User: A glutamate on a helix, flanked by an isoleucine and an arginine, marks a site on a CRISPR-associated protein from Bacillota. I have a nanobody design against it.

The target sequence is: MSENIFINFSNHPSNRWSNEQKKAALNYGEIIDIPFPSVDSNGDESYIKETGNKMIERIMSYHPKAVLCQGEFTLAYYIISALMRNEIIVLAACSNRNVKEDGNKKIVEFNFVRFRSYIA

The starting nanobody is: EVQLVESGGGLVQPGGSLRLSCAASGFTFSNAFMSWVRQAPGKGLEWVATISKSSDSTDYVDSVKGRFTISRDNAKKSLYLQMNSLRAEDTAVYYCAALTHHDSSGGNFSSYRGQGTLVTVSS

Modelled complex:
């Protein structure tokens, strides 16, 4: 049984999202932020598996409709793969990167375009 | 046939304590990560705590750190939540949740949630 819940599993809190990104996530359900954990660079594959399983339980305790997952590549891949094998919608946020120059400064802007599903 | 049955909820004054229990059956309890989640009146679900299979890793939502303790007894197939220094905002239905893995690959799992037990913290 799934809930109308969108899990933001990333380090970009939803209160800082554009209105367009919030609206896109709300089509799936209520937005719940779960910060992506810091991944210990000294940890081995067993550490990744144990950390991943802990985070999967936290995510699945909500029975979410969709999960935005972005973070350190090896932990993220483990979690994405497990969620997808169990038929959970897993997404990434797609944005355009715009660089503007203002005098000697560079201003980098990211504009949300869409969520895109991970595919296997 | 999987069952998760919570108990121990009730009415308690602010500052008081309660101990919640969850009796599990229908799966290999020692293979599951276990969690507590809660739902306050008129609010969405909130994850509270998670404990690893062997109890060597626990994690808590910031609002309960230092006040709540998650624990488990694999021999009794039971999960617990000790709640101390209770506050009005802890009022909620508390659910026991489980994540079990089906095979050695680690990618196949099932997720279960019980029916909940009501905790009311009120003067």
């Amino acid at each position: 049984m799934s809930e109308n819940i969108f899990i933001n599993f990333s380090n970009h809190p939803s209160n800082r999202w554009s209105n367009e990104q919030k609206k896109a996530a709300l089509n799936y359900g209520e937005i719940i932020d779960i910060p992506f954990p810091s991944v210990d660079s000294n940890g081995d594959e067993s550490y990744i598996k144990e950390t991943g399983n802990k985070m999967i339980e936290r995510i699945m305790s909500y029975h979410p409709k969709a999960v935005l997952c972005q973070g350190e590549f090896t932990l993220a891949y483990y979690i994405i793969s497990a969620l997808m094998r169990n038929e959970i919608i897993v997404l990434a946020a797609c944005s355009n990167r715009n660089v503007k120059e203002d005098g000697n400064k560079k201003i980098v802007e990211f504009n949300f375009v869409r969520f895109r599903s991970y595919i296997a | 046939e999987v069952q998760l049955v919570e108990s121990g909820g009730g009415l308690v004054q602010p500052g008081g304590s309660l101990r919640l229990s969850c009796a599990a059956s229908g799966f290999t309890f020692s293979n599951a990560f276990m969690s507590w989640v809660r739902q306050a009146p008129g609010k969405g679900l909130e994850w509270v705590a998670t404990i690893s299979k062997s109890s060597d890793s626990t994690d808590y939502v910031d609002s309960v750190k230092g006040r709540f303790t998650i624990s488990r007894d694999n021999a009794k197939k039971s999960l617990y939540l000790q709640m101390n220094s209770l506050r009005a905002e802890d009022t909620a239905v508390y659910y026991c949740a489980a994540l079990t893995h089906h095979d050695s690959s680690g990618g196949n799992f099932s997720s279960y949630r019980g029916q909940g037990t009501l905790v009311t913290v009120s003067s």

How do they meet?

Expert: Every structure and binding outcome here is a computed prediction, and none comes from an assay. Numbering runs sequentially along each chain, without an antibody scheme.

That glutamate is the target's E57. The binder's S35 in CDR1 hydrogen bonds to it, while binder F33 lies across target E50, N53, K54 and E57. From CDR3, L99 and F109 meet a nonpolar patch around target I56 and M60. The framework joins in too, with W47 against target R58 and Y62, and R113 in a salt bridge with target E3.

User: What happens in the first round, with Y112→H in the binder?

Expert: Computed binding stays about the same. This CDR3 position only grazes target H63 with either ring, so there is probably little to gain or lose. The starting design remains the running best.

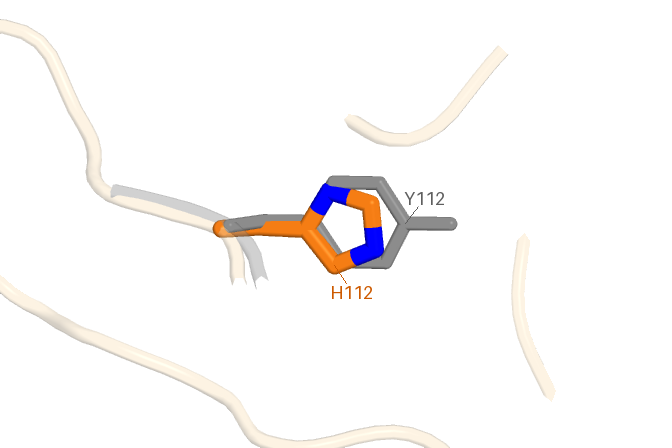
Y112→H, with the old side chain gray and the new one orange; target residues, blue in close-ups, are too distant to be drawn here. These views use one predicted model apiece and draw its polar contacts as dashes; the text counts only contacts that most of the models share.

User: What about S57→R + G106→D?

Expert: The pair sends computed binding far down and is dropped. In the running best, binder S57 in CDR2 hydrogen bonds to target K54, and G106 in CDR3 brushes target K49, N53 and Y78. The variant cannot be placed reliably on the target, and this round does not separate the two swaps.

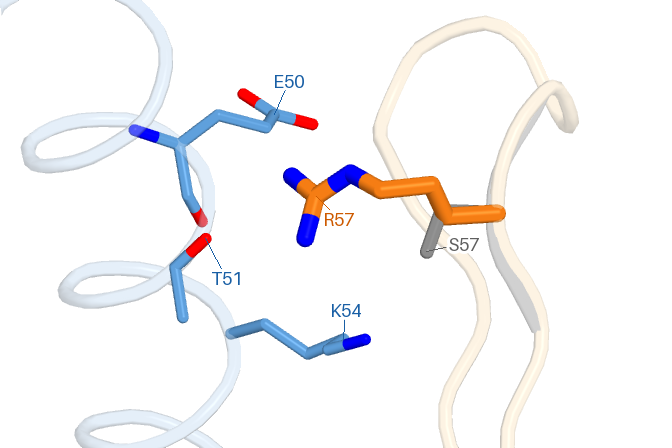
S57→R, with the variant overlaid on the earlier pose beside target E50, T51 and K54.

User: And G106→Y?

Expert: There is no real change in computed binding. The tyrosine rests against target Y78, which the glycine hardly reaches, but binder S104 loses its backbone hydrogen bond to target K49. The gain and loss may cancel, and the glycine stays.

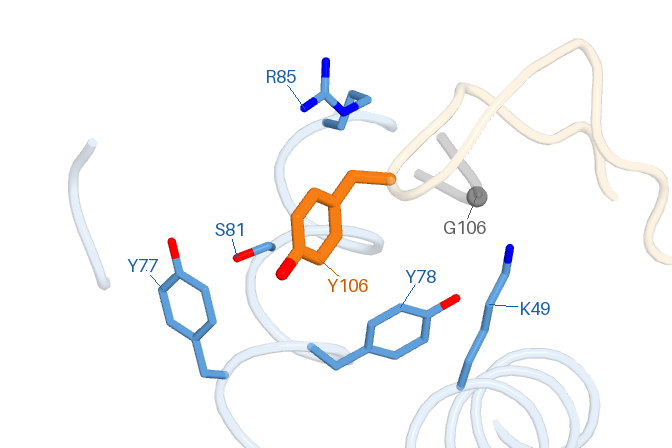
G106→Y among target K49, Y77, Y78, S81 and R85.

User: What does S57→R do alone?

Expert: It takes computed binding down, so serine is kept. Arginine trades the hydrogen bond to target K54 for a salt bridge with target E57, while binder F33 comes away from target E50, N53 and K54. The new charge pair apparently does not repay that lost packing. The fall is smaller than with G106→D included, suggesting that the aspartate adds harm in that pairing.

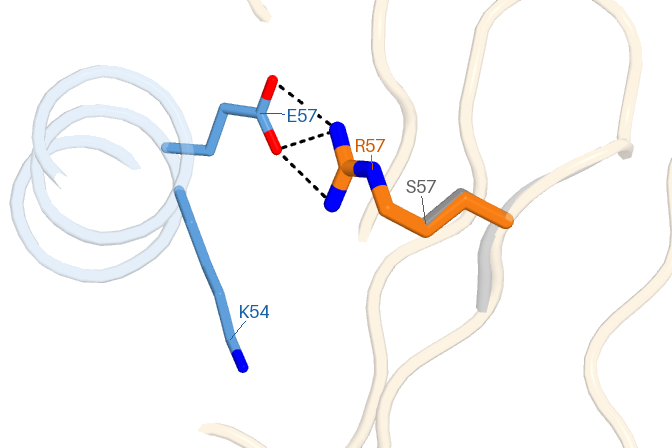
S57→R with target K54 and E57, the old binder overlaid on the new pose.

User: How does S52→K + S57→H fare?

Expert: Computed binding goes down sharply, and neither swap is kept. Binder S52 sits at the edge of target E50, and binder S57 bonds to target K54. With both replaced, no dependable pose emerges. Larger side chains may crowd CDR2 against the helix, though neither can be blamed individually.

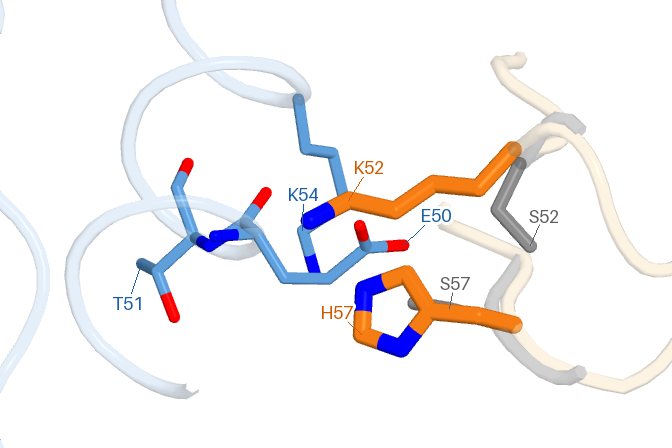
S52→K + S57→H, overlaid on the earlier pose near target E50, T51 and K54.

User: What about S35→Y?

Expert: Computed binding goes a long way down. The binder's serine fits against target E57 and hydrogen bonds to it, whereas the tyrosine variant has no trustworthy placement. Tyrosine also has a hydroxyl, but carries it on a ring that probably finds no room here. S35 stays.

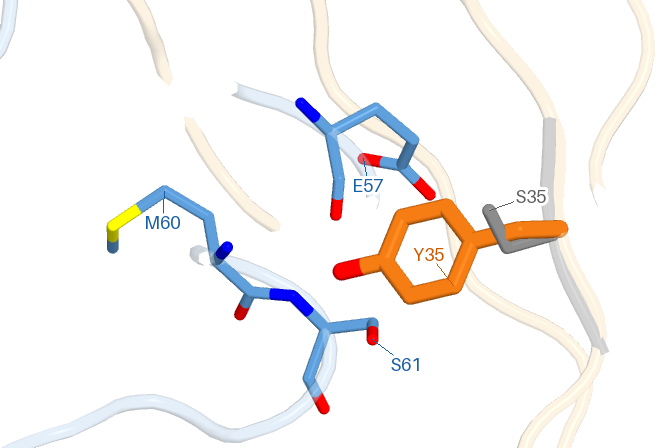
S35→Y, overlaid on the earlier pose with target E57, M60 and S61.

User: And F109→L?

Expert: Down goes computed binding, and the running best is unchanged. The binder's phenylalanine nestles among target I56, M60, A82, L83 and N86. Leucine keeps only the packing and backbone hydrogen bond with N86, so it seems too small to fill this hydrophobic hollow. Binder F33 also loses target E50, and binder S104 its bond to target K49.

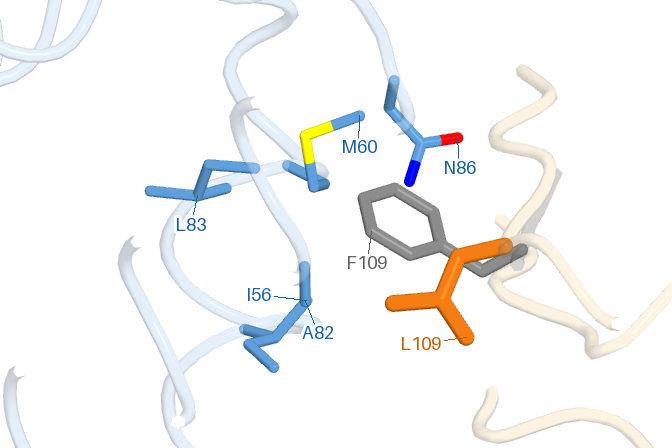
F109→L with target I56, M60, A82, L83 and N86.

User: What comes of N108→E?

Expert: Computed binding holds about level, so the swap is left behind. Asparagine skims target R85 and N86, and glutamate skims only N86, forming no salt bridge with the arginine. Elsewhere, binder S111 gains a hydrogen bond to the backbone of target M60, while binder L45 loses touch with target E3.

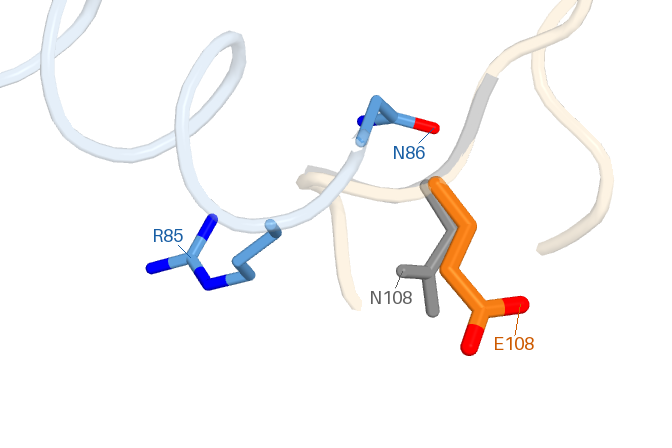
N108→E beside target R85 and N86.

User: How about F109→S?

Expert: This drives computed binding far down, and phenylalanine stays. Serine offers almost no nonpolar surface to target I56, M60, A82 and L83, and the variant's pose is uncertain. The order of phenylalanine, then leucine, then serine suggests that hydrophobic bulk matters here.

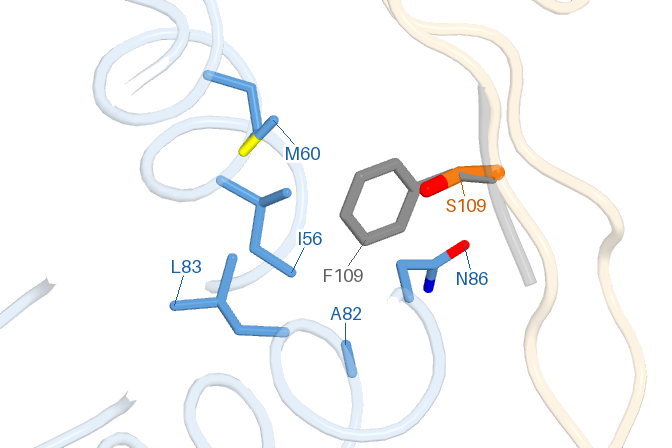
F109→S, overlaid on the earlier pose with target I56, M60, A82, L83 and N86.

User: What does F33→K do?

Expert: Computed binding goes steeply down, so the swap is discarded. Lysine might seem suited to target E50 and E57, yet the variant yields no reliable pose. The likely loss is the flat ring, which spreads across both glutamates as well as target N53 and K54.

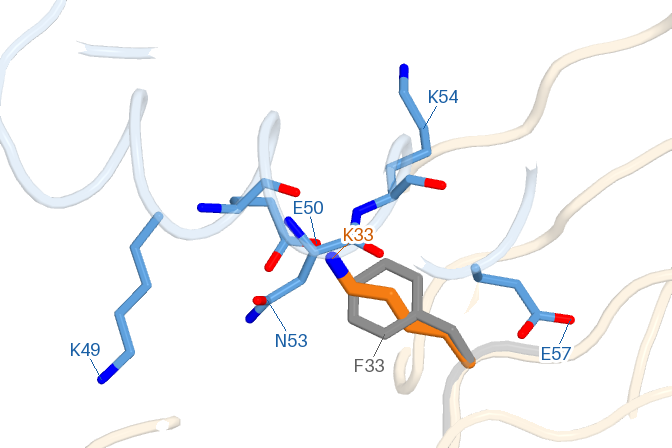
F33→K, overlaid on the earlier pose with target K49, E50, N53, K54 and E57.

User: And F33→Y?

Expert: Computed binding goes up, and this becomes the running best. Tyrosine preserves the ring's contacts with target E50, N53, K54 and E57 and adds a hydrogen bond to E50. A hydroxyl is a natural partner for a carboxylate, which plausibly explains the gain, even though binder S104 loses its backbone bond to target K49.

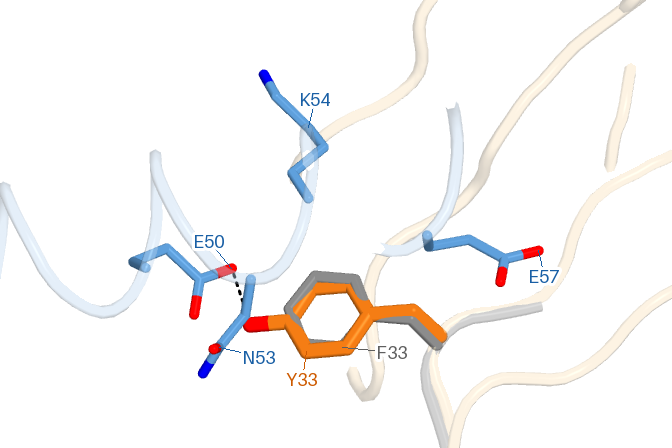
F33→Y against target E50, N53, K54 and E57.

User: With Y33 in place, what about G107→L?

Expert: It moves computed binding up, so L107 joins Y33 in the running best. Glycine offers only a backbone hydrogen bond to target N86. Leucine retains that and lays its side chain against target Y78, S81, A82 and R85, probably burying more of that helix's nonpolar surface. Binder S104 and S105 also gain backbone hydrogen bonds to target K49.

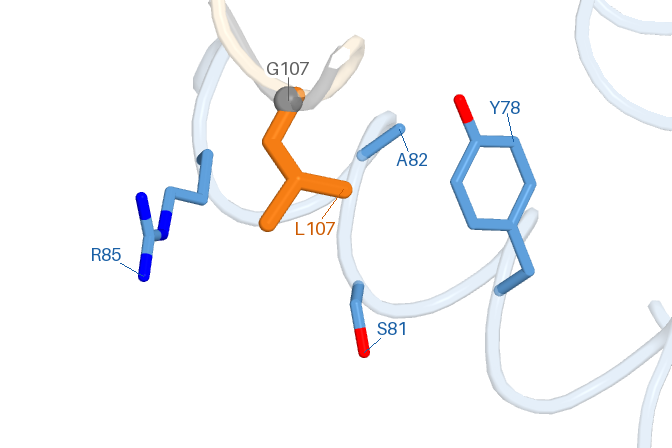
G107→L with target Y78, S81, A82 and R85.

User: How does S35→F compare?

Expert: Computed binding is far down, and serine is retained. Phenylalanine's side chain cannot hydrogen bond to target E57 as serine's does, and no credible pose results. Tyrosine fares similarly despite its hydroxyl, which points to size as the shared problem.

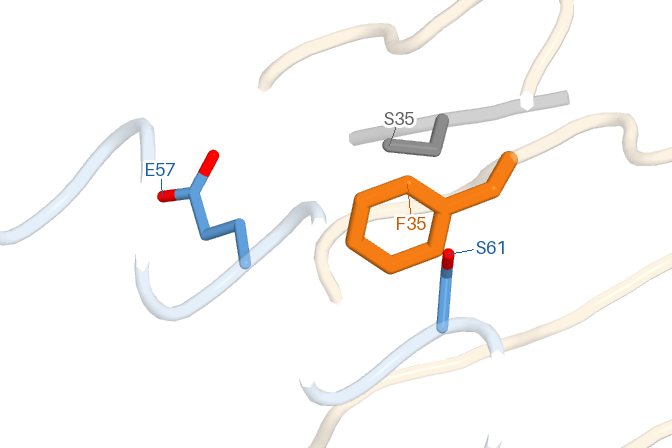
S35→F beside target E57 and S61.

User: What about T100→V + H101→I?

Expert: The pair leaves computed binding roughly where it is and is not carried forward. Binder position 100 has no lasting target contact either way, and isoleucine leans on target N53 as histidine does. Binder D59 loses contact with target K54, and binder S105 its bond to target K49, at no evident net cost.

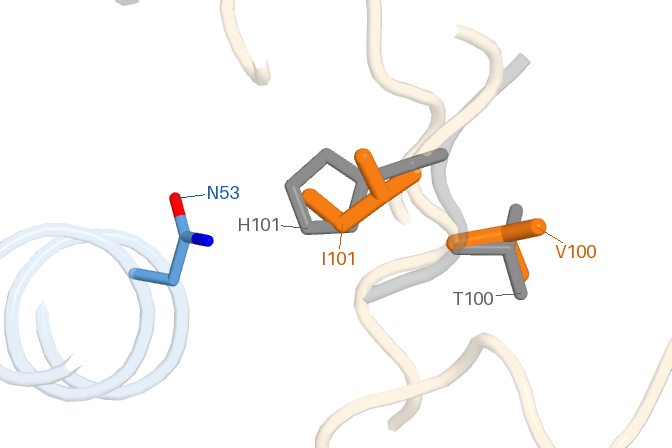
T100→V + H101→I with target N53.

User: And Y33→K?

Expert: Computed binding goes down heavily, so tyrosine stays. Lysine forms a salt bridge with target E57 but gives up target E50, N53 and K54. The pose shifts, and binder S35 loses its whole hold on E57. New contacts, including a salt bridge from binder D59 to target R58, apparently cannot compensate.

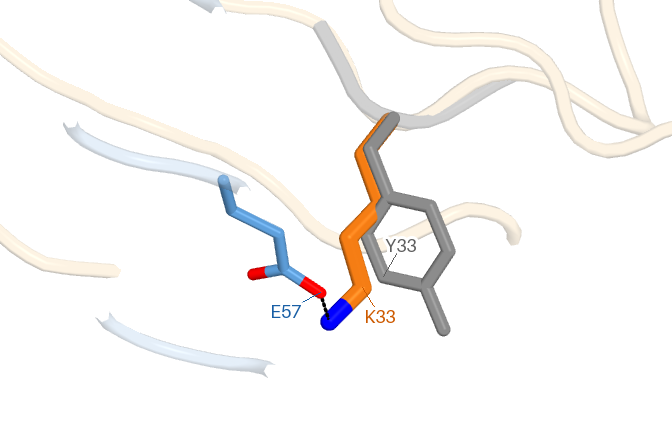
Y33→K with target E57, the old binder overlaid on the new pose.

User: What happens with Y33→S + G106→D?

Expert: Together they push computed binding far down, and both are set aside. Serine at binder position 33 reaches only target E57, and binder S35 again parts from that glutamate. The aspartate merely brushes target K49, N53 and Y78. Losing the ring is a plausible cause, but neither swap is tested alone.

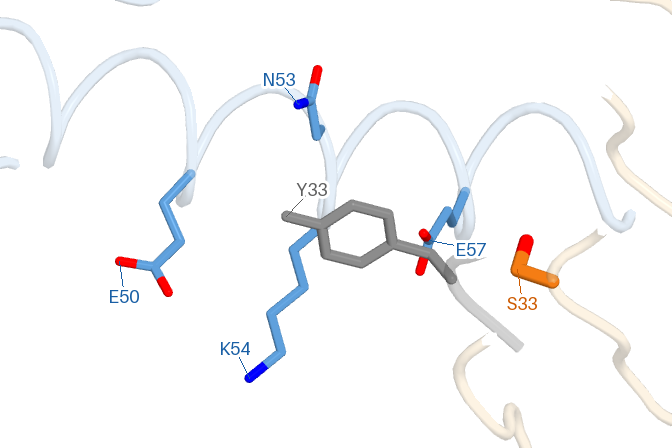
Y33→S with target E50, N53, K54 and E57.

User: How about L99→E?

Expert: Computed binding goes down by a wide margin, and leucine stays. Binder L99 sits against target I56, E57 and M60, whereas the glutamate variant cannot be positioned with confidence. It would presumably put a negative charge against nonpolar side chains and next to the like-charged E57.

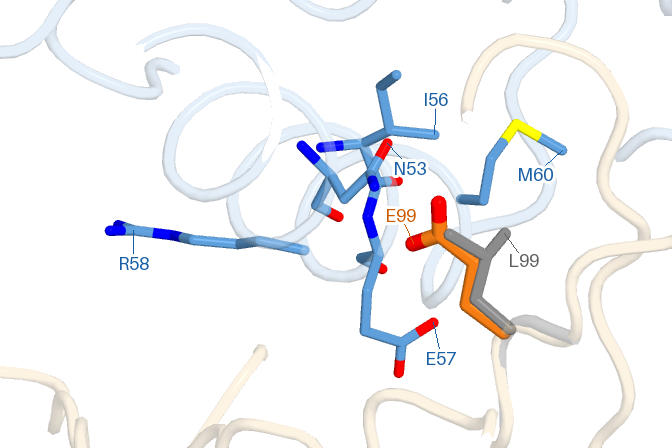
L99→E, overlaid on the earlier pose with target N53, I56, E57, R58 and M60.

User: And S55→G + T100→V?

Expert: Computed binding goes up, and both swaps enter the running best. Neither position holds a steady contact with the target before or after, so direct contacts do not explain it. Binder T50 now meets target E57, and binder D56 no longer sits near the like charge of target E50. Glycine may let CDR2 relax, but neither swap is isolated, so the credit belongs to the pair.

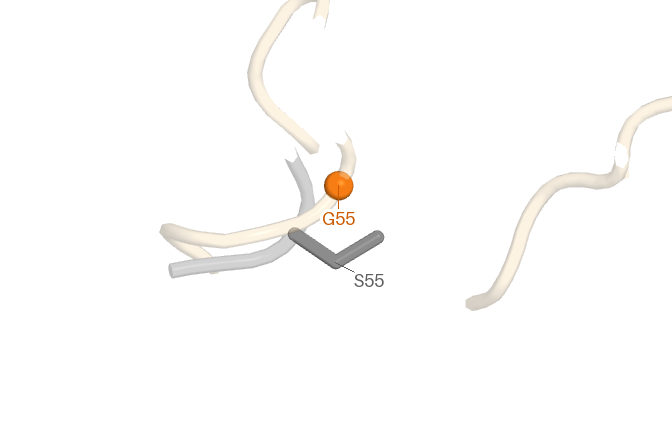
S55→G, with no target residue near enough to be drawn.

User: Which design ranks highest overall?

Expert: The one carrying F33→Y + S55→G + T100→V + G107→L. Its computed binding is far up on the start, and its interface is predicted with confidence.

Its sequence is: EVQLVESGGGLVQPGGSLRLSCAASGFTFSNAYMSWVRQAPGKGLEWVATISKSGDSTDYVDSVKGRFTISRDNAKKSLYLQMNSLRAEDTAVYYCAALVHHDSSGLNFSSYRGQGTLVTVSS

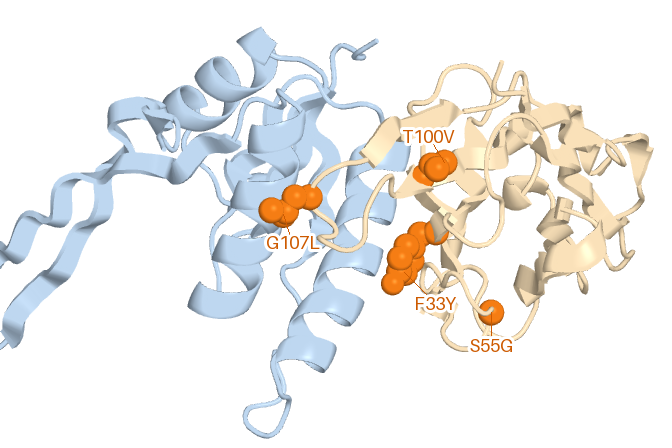
The whole final complex, with the target pale blue, the binder pale orange and side chains that differ from the start as orange spheres.

User: So what does this target want from a binder?

Expert: Around target E57, the predictions favor a small hydrogen-bonding serine at binder position 35 and an aromatic ring at 33, preferably tyrosine, which also bonds to target E50. For the surface around target I56, M60 and A82, they favor nonpolar CDR3 side chains: leucine at 99, phenylalanine at 109 and leucine at 107. In CDR2 they prefer serine at 57, and possibly a loop shape that keeps binder D56 away from target E50. Framework W47 and R113 remain in the modelled interface, though no swap tests them.

The predictions argue against rings at binder position 35, arginine at 57, a negative charge at 99, and removing the ring at 33 or 109. A new salt bridge to target E57 appears to be a poor trade when it costs the packing along that helix.